How does a small protein hold on to a surface where acidic side chains, aromatic rings and exposed loop backbone lie side by side? Nonpolar groups gain from being covered, while polar groups lose their water and need new partners. This is the problem posed by our target, a bacterial DUF7674 domain-containing protein.

Target sequence: MGRDRIIIKDQFIDQLVAVCPSFGASWQRFKMEWIGNPVLSEDDGDGTLPHYLLLSDLANHLIGLLERGETESFPAIFGVVEDWVVHGEHYVSEAAIVGLLEDLTAPHRYTTSHPSRFIPWLGPESIKWWSEVIDFWKRLDSGNFRPLAID

The starting design is a 64-residue minibinder: SQEDRQEIIAKLIELLALAEAGAPDEELEAVIEEIEEIAAADGGISFRGVREVIDQTLEQAANN

Predicted complex (target, then binder):
Amino acid sequence: MGRDRIIIKDQFIDQLVAVCPSFGASWQRFKMEWIGNPVLSEDDGDGTLPHYLLLSDLANHLIGLLERGETESFPAIFGVVEDWVVHGEHYVSEAAIVGLLEDLTAPHRYTTSHPSRFIPWLGPESIKWWSEVIDFWKRLDSGNFRPLAID
Amino acid sequence: SQEDRQEIIAKLIELLALAEAGAPDEELEAVIEEIEEIAAADGGISFRGVREVIDQTLEQAANN
Repeated sequence: MGRDRIIIKDQFIDQLVAVCPSFGASWQRFKMEWIGNPVLSEDDGDGTLPHYLLLSDLANHLIGLLERGETESFPAIFGVVEDWVVHGEHYVSEAAIVGLLEDLTAPHRYTTSHPSRFIPWLGPESIKWWSEVIDFWKRLDSGNFRPLAID
Repeated sequence: SQEDRQEIIAKLIELLALAEAGAPDEELEAVIEEIEEIAAADGGISFRGVREVIDQTLEQAANN
């Protein structure tokens, strides 16, 4: 299972948009802004696109869907997120956890709801990392900082 | 917001130009701080993402 990392950073956003088409326009705008942008490094150190910015937008989008009660696609969406965690290359699995899940746990992003509302949709590895992110926030608040340990 | 995203991109272009021109570190740091302040005030833009693009911009300037 963890031996074969088959979801690569060039593919993972398309996988999500396939089950969350309402995010499609945001993905297209992001690509228009960043592909070929002269401020990005041509060396592929941490990828050619700043996916963490996009995943922050995705978190806001999903929270918006949650707060409007538009959750019909959440089983499929969080199934893809679980696939990122379990079957993603290191970049993809890390992005799922600290790029998306971490942002979903941030209470300041919510208006009428709370991060705990996402818990019923999380797959088994996603819920494990959600718990680690919550523990991370607790340690940060108490001054006992320890970064998340992601393989 | 999209407006804050566009402002960050404009400041990254400024950062690149200053770094390529060999501007003093304090001038580069001032632009970086402005970018970080936009993200902090927005509240919906990833700090991790902002640091990633700043680092890429400085790396690109070093490659040119």

The binder meets the target with helix 1, helix 3 and the loop leading into helix 3. Each mutant is compared with its parent, the best design so far, and all mutations are in the binder. Every structure and binding outcome here is computed, not measured.

## Mutant 1: positions 44 and 46

What happens when the binder's loop takes Gly44→Arg and Ser46→Pro together?

Result: The mutant underperforms in silico. Arg44 still hydrogen-bonds to target Ser56 and Asn60. Pro46 rests against target Leu53 and Ser56 but lacks serine's backbone hydrogen bond to Ser56, and binder Gly43 loses its bond to target His108. Proline has no backbone NH and glycine is unusually flexible, so either mutation could be responsible.

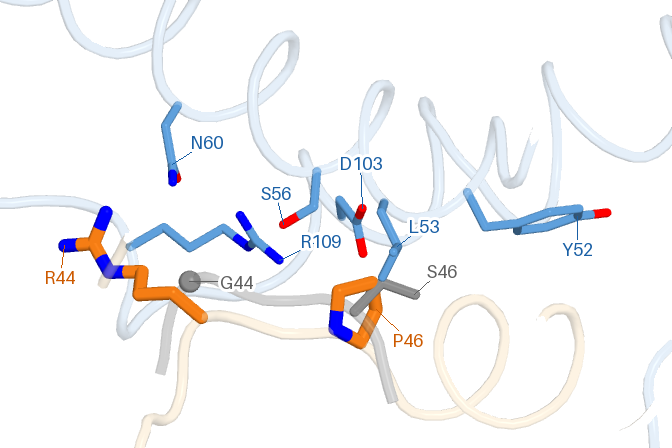
Gly44→Arg and Ser46→Pro, with old side chains in gray, new ones in orange and target residues, including Leu53, Ser56 and Asn60, in blue. Only one of the repeated predictions is pictured each time, with dashes for its possible hydrogen bonds; the text follows the consensus of the predictions, so the two can differ.

## Mutant 2: position 48

Does an aromatic ring suit helix 3, as in Arg48→Tyr?

Result: This is a poorer predicted binder. Arginine lies against target Tyr52 and Val98 and forms a salt bridge with target Glu102. Tyrosine touches all three but offers no positive charge, which probably explains the decline.

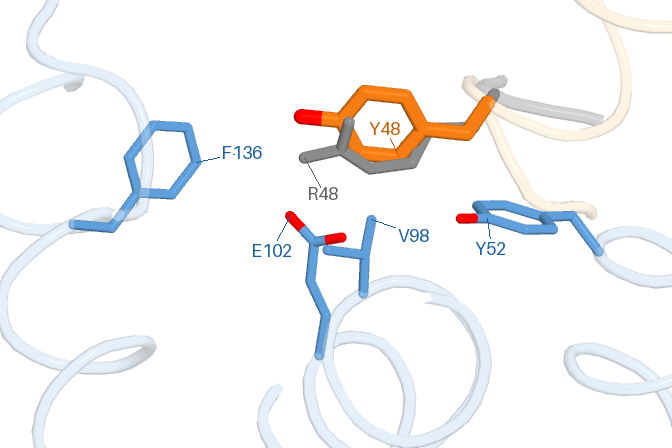
Arg48→Tyr beside target Tyr52, Val98 and Glu102.

## Mutant 3: positions 12 and 16

Two helix 1 leucines touch target Val39. What do Leu12→Ile and Leu16→Phe do?

Result: The modelled interface deteriorates. Both new residues still meet Val39, and Phe16 also reaches target Pro38. On helix 3, however, binder Gln56 and Thr57 lose their hydrogen bonds to the backbone of target Ser41 and Val39. The new shapes may shift how this target loop sits between the helices.

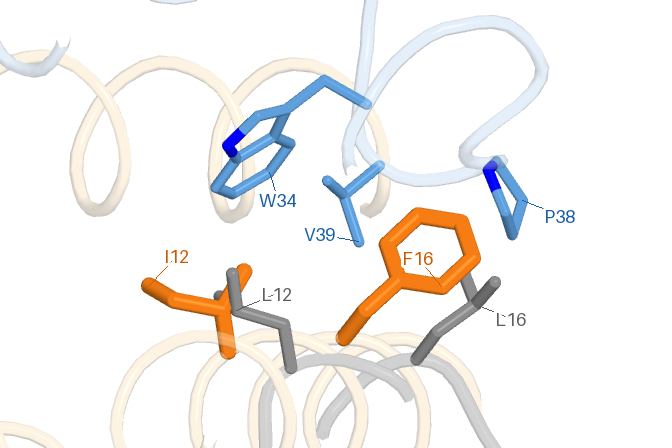
Leu12→Ile and Leu16→Phe near target Trp34, Pro38 and Val39.

## Mutant 4: positions 5 and 49

How does the binder fare with Arg5→Tyr in helix 1 and Gly49→Val in helix 3?

Result: It ranks far lower. In the parent, Arg5 forms salt bridges with target Glu33 and Asp57, while Gly49 just grazes target Tyr52 and Leu53. The mutant cannot be placed reliably on the target, so its contacts are unknown, and this pair alone cannot tell us which mutation matters.

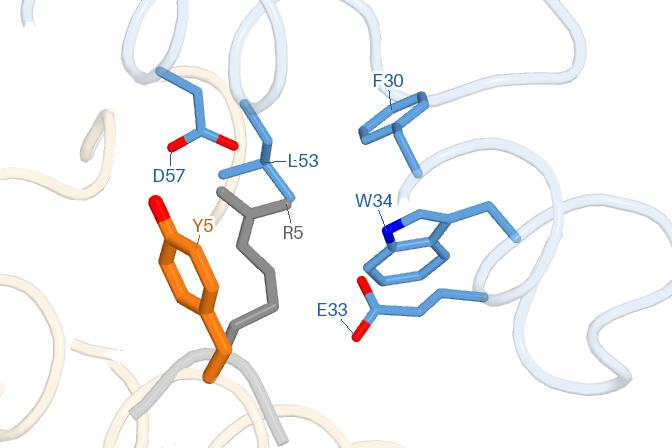
Arg5→Tyr, laid onto the parent's pose, near target Glu33, Trp34 and Asp57.

## Mutant 5: positions 52 and 57

What if helix 3 becomes more hydrophobic through Glu52→Tyr and Thr57→Leu?

Result: The pair is predicted to be severely damaging. Binder Glu52 only brushes the target's Leu49 to Tyr52 stretch and Tyr91, while Thr57 hydrogen-bonds to the backbone of target Val39. No dependable binding arrangement emerges for the mutant. The ring's bulk and the loss of threonine's hydroxyl are both plausible causes.

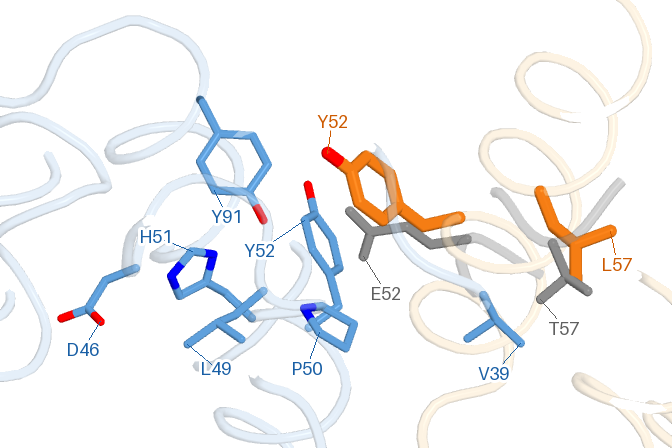
Glu52→Tyr and Thr57→Leu with target Val39, Pro50, Tyr52 and Tyr91.

## Mutant 6: position 48

Can a neutral amide stand in for arginine, with Arg48→Gln?

Result: The mutant ranks lower. Glutamine keeps the contacts with target Tyr52 and Val98 but loses the salt bridge to Glu102, again suggesting that charge matters here. Binder Asn63 also loses its hydrogen bond to target Asp43.

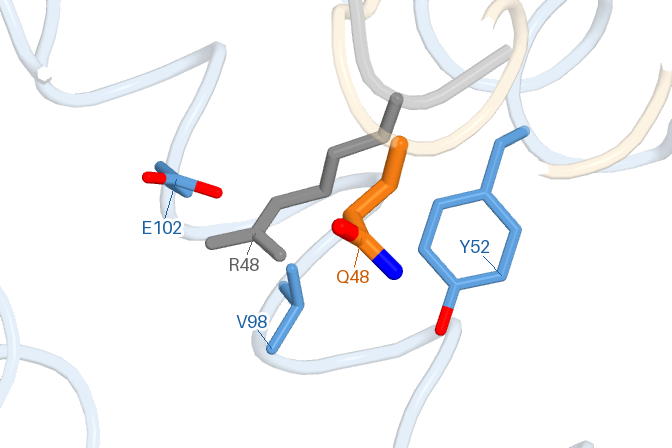
Arg48→Gln beside target Tyr52, Val98 and Glu102.

## Mutant 7: positions 9 and 48

What should we expect from Ile9→Leu in helix 1, combined with Arg48→Met?

Result: The combination underperforms in silico. Leu9 keeps isoleucine's contact with target Trp34 but not with Glu33. Met48 retains only target Tyr52, giving up Val98 and the salt bridge. That fits the other replacements of Arg48, although the two mutations' effects cannot be separated.

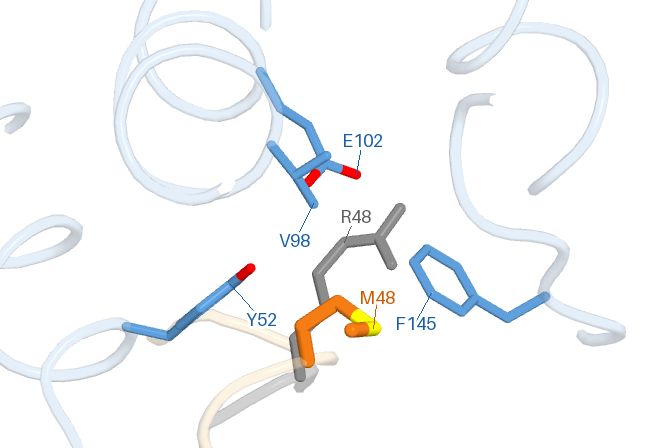
Arg48→Met beside target Tyr52, Val98 and Glu102.

## Mutant 8: position 60

Near the end of helix 3, how does Gln60→Leu affect the fit to the target's loop?

Result: The modelled interface deteriorates. Glutamine touches target Leu40 and Ser41 and hydrogen-bonds to the backbone of Glu42. Leucine touches target Val39 and Ser41, but its side chain cannot hydrogen-bond, and binder Gln56 and Thr57 lose bonds to the same loop. This exposed backbone seems to favor a polar partner.

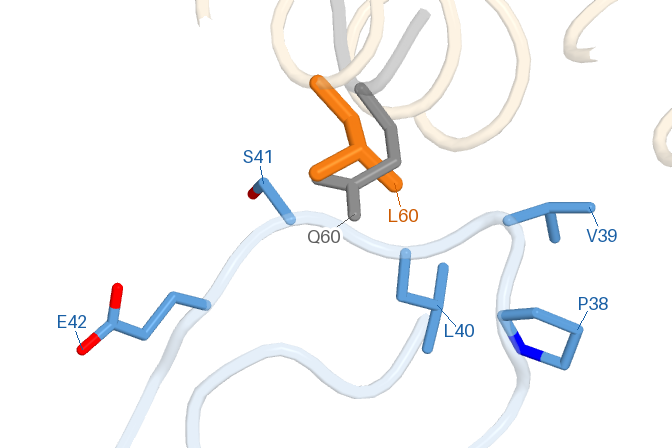
Gln60→Leu along the target loop from Pro38 to Glu42.

## Mutant 9: position 59

Binder Glu59, on helix 3, sits close to the like charge of target Asp43. Does Glu59→Thr make a difference?

Result: The mutation is predicted to be tolerated, ranking about level with the parent, and is not kept. Threonine preserves the contact with target Ser41 and removes the charge. Perhaps water already screens that repulsion.

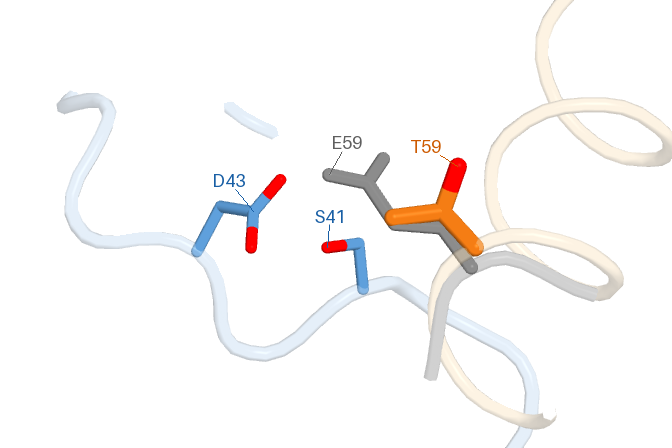
Glu59→Thr near target Ser41 and Asp43.

## Mutant 10: position 52

On a target rich in acids, what does the charge reversal Glu52→Arg do?

Result: The mutant is a far poorer predicted binder. Glutamate makes only glancing contacts around target Pro50 and Tyr91, yet with arginine the binder finds no trustworthy placement. The longer, charged side chain may not fit there.

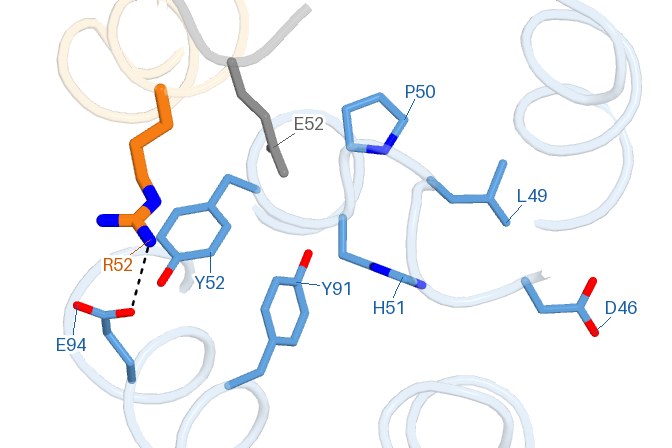
Glu52→Arg near target Pro50, His51, Tyr52 and Tyr91.

## Mutant 11: position 5

What does Arg5→Tyr do on its own?

Result: It outperforms the parent in silico by a wide margin and is carried forward. The salt bridges to target Glu33 and Asp57 give way to packing and a hydrogen bond with target Trp34. Binder Ser46 and Asn63 also gain contacts with target Leu53 and Asp43, respectively. Covering an aromatic ring may be worth more than ion pairs that compete with water. Looking back, this implicates Gly49→Val in mutant 4, possibly for lack of room.

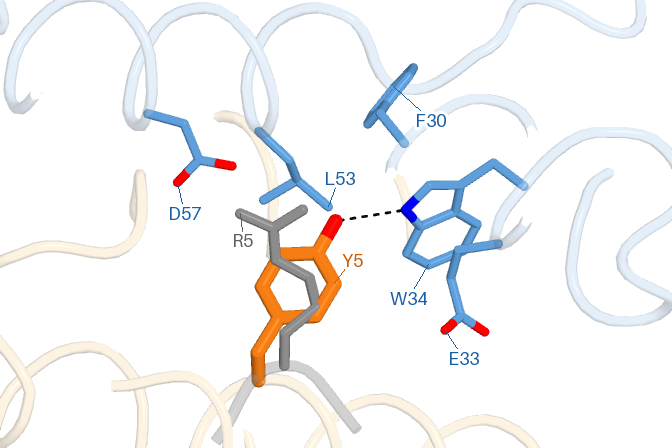
Arg5→Tyr among target Phe30, Glu33, Trp34 and Asp57.

## Mutant 12: position 60

With Tyr5 now in the parent, how does Gln60→Leu fare?

Result: It ranks far lower. Position 60 trades its contact with target Ser41 and its bond to the Glu42 backbone for a contact with Val39. Far along the interface, binder Tyr5 leaves target Trp34 for Leu53 and Asp57, suggesting that the whole binder shifts.

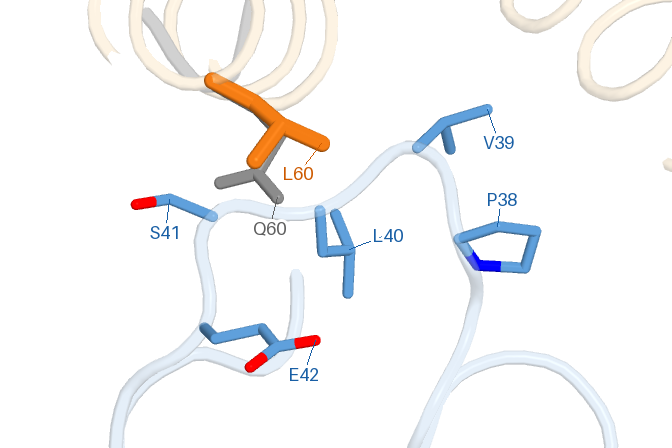
Gln60→Leu beside target Val39, Ser41 and Glu42.

## Mutant 13: position 9

Binder Ile9 lies against target Glu33 and Trp34. What comes of enlarging it, with Ile9→Phe?

Result: The modelled interface deteriorates sharply. Phenylalanine leaves both residues for target Asn37. Binder Tyr5 loses its hold on Trp34, and Gln6 its hydrogen bond to Glu33. The ring appears too large to share this patch with its neighbors.

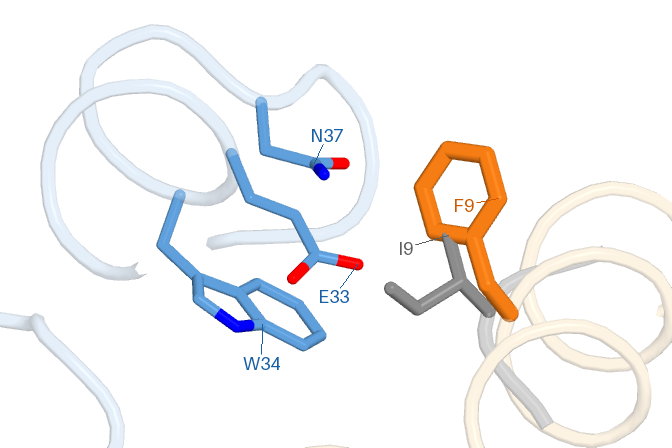
Ile9→Phe with target Glu33, Trp34 and Asn37.

## Mutant 14: position 46

How does the binder's loop respond to Ser46→Asp?

Result: The mutation is predicted to be highly damaging. Serine touches target Leu53 and bonds through its backbone to target Ser56, whereas the mutant's position on the target is too uncertain to assign contacts. Repulsion from nearby target Asp103 is one possibility, and the cost of burying a charge is another.

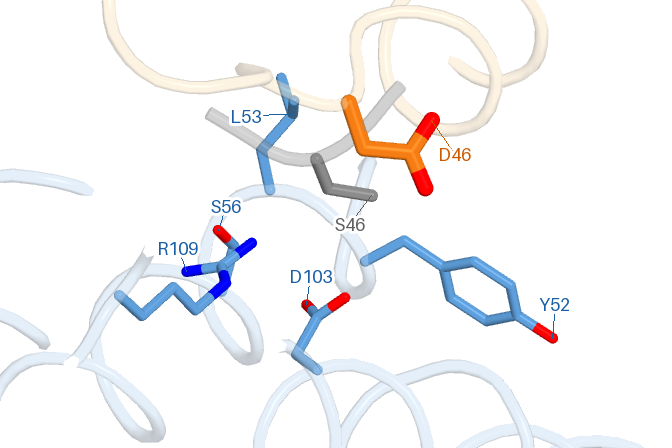
Ser46→Asp, laid onto the parent's pose, near target Leu53, Ser56, Asp103 and Arg109.

## Mutant 15: position 52

What follows from Glu52→Gln, which keeps the size and removes the charge?

Result: The modelled interface improves, and this mutant becomes the parent. Where glutamate only skims target Tyr52, glutamine nestles against target Pro50 and Tyr52 and hydrogen-bonds to Tyr91 and the backbone of His51 and Tyr52. Some contacts elsewhere go, including the bond from binder Gln56 to target Ser41. An amide both donates and accepts hydrogen bonds, which probably suits this niche.

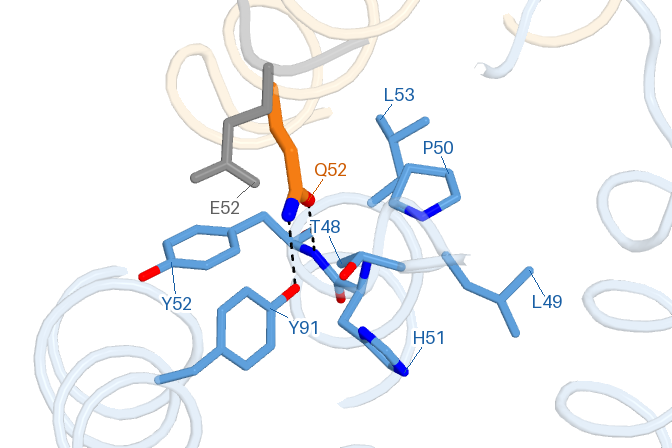
Glu52→Gln among target Pro50, His51, Tyr52 and Tyr91.

## Mutant 16: positions 56 and 60

What happens when two helix 3 glutamines change at once, through Gln56→Met and Gln60→Thr?

Result: This is a better predicted binder, and both mutations are kept. Met56 gives up a hydrogen bond to the backbone of target Thr48 but extends its packing from target Leu40 and Pro50 to Thr48 and Leu49 as well. Thr60 loses contact with Leu40, still touches target Val39 and Ser41, and now bonds to their backbone, as a leucine side chain cannot. Binder Thr57 loses a bond to Val39. Either mutation, or both, could supply the gain.

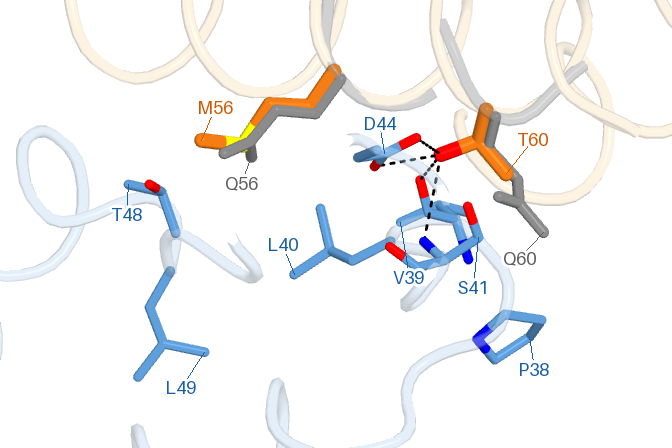
Gln56→Met and Gln60→Thr with target Val39, Leu40, Ser41, Thr48 and Leu49.

## Mutant 17: position 52

In this new setting, does the reversion Gln52→Glu matter?

Result: The mutant underperforms greatly in silico. Glutamate makes the same contacts as glutamine with target Pro50, His51, Tyr52 and Tyr91, so the contacts do not explain the drop. A likely reason is that stripping water from a carboxylate costs more than stripping it from an amide.

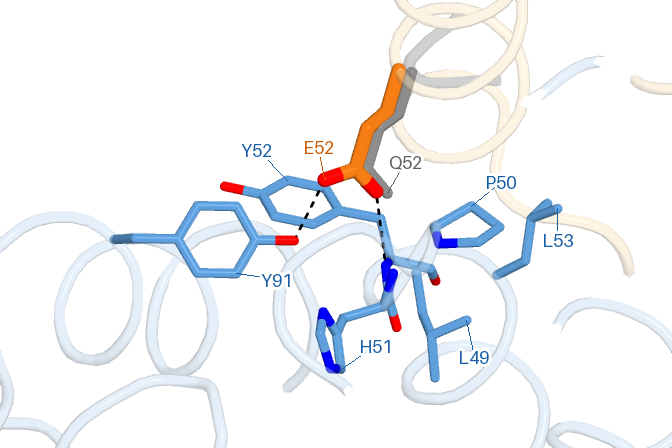
Gln52→Glu among target Pro50, His51, Tyr52 and Tyr91.

## Mutant 18: position 13

What is the effect of trimming one carbon from helix 1, with Ile13→Val?

Result: The ranking is essentially unchanged, and the parent stays. Both side chains only graze target Val39, so there seems to be little to gain or lose.

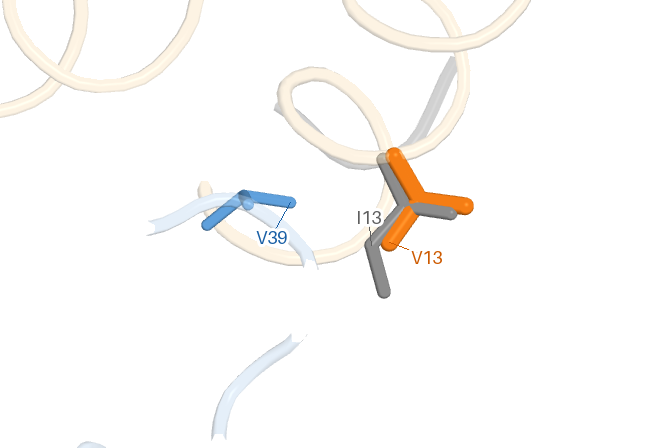
Ile13→Val near target Val39.

## What does this target want?

The best design is mutant 16, which carries Arg5→Tyr, Glu52→Gln, Gln56→Met and Gln60→Thr. It ranks far higher than the starting design, and its interface is predicted with confidence.

Final sequence: SQEDYQEIIAKLIELLALAEAGAPDEELEAVIEEIEEIAAADGGISFRGVRQVIDMTLETAANN

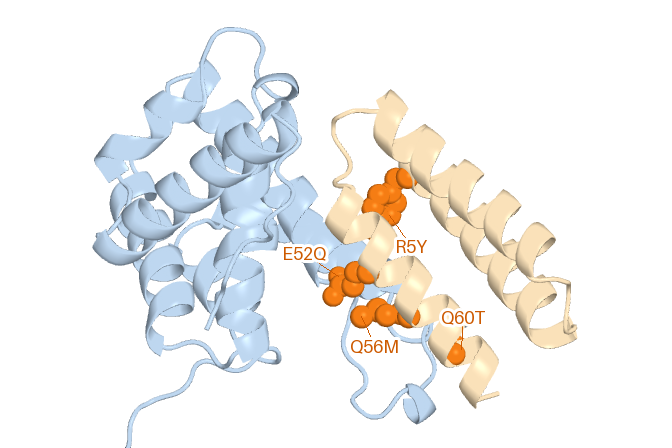
The final complex, with the target in pale blue, the binder in pale orange and side chains that differ from the start as orange spheres.

On binder helix 1, the predictions favor covering target Trp34 with a tyrosine at position 5 and a compact isoleucine at 9. In the binder's loop, they favor keeping the small Gly43, Gly44 and Ser46, whose backbones bond to target Ser56, Asn60, His108 and Arg109.

On helix 3, they favor arginine at 48 to pair with target Glu102, and a neutral amide at 52 to bond with target Tyr91 and the nearby backbone. Methionine at 56 and threonine at 60 are favored as a pair, one covering nonpolar loop surface and the other bonding to exposed backbone. Binder positions 13 and 59 appear indifferent to the changes tried.

The predictions argue against giving the binder a charge at 52, an uncharged residue at 48, aspartate at 46, phenylalanine at 9, leucine at 60 and probably valine at 49. Overall, they favor close-fitting neutral side chains that satisfy the target's hydrogen bonds, with a salt bridge retained at position 48.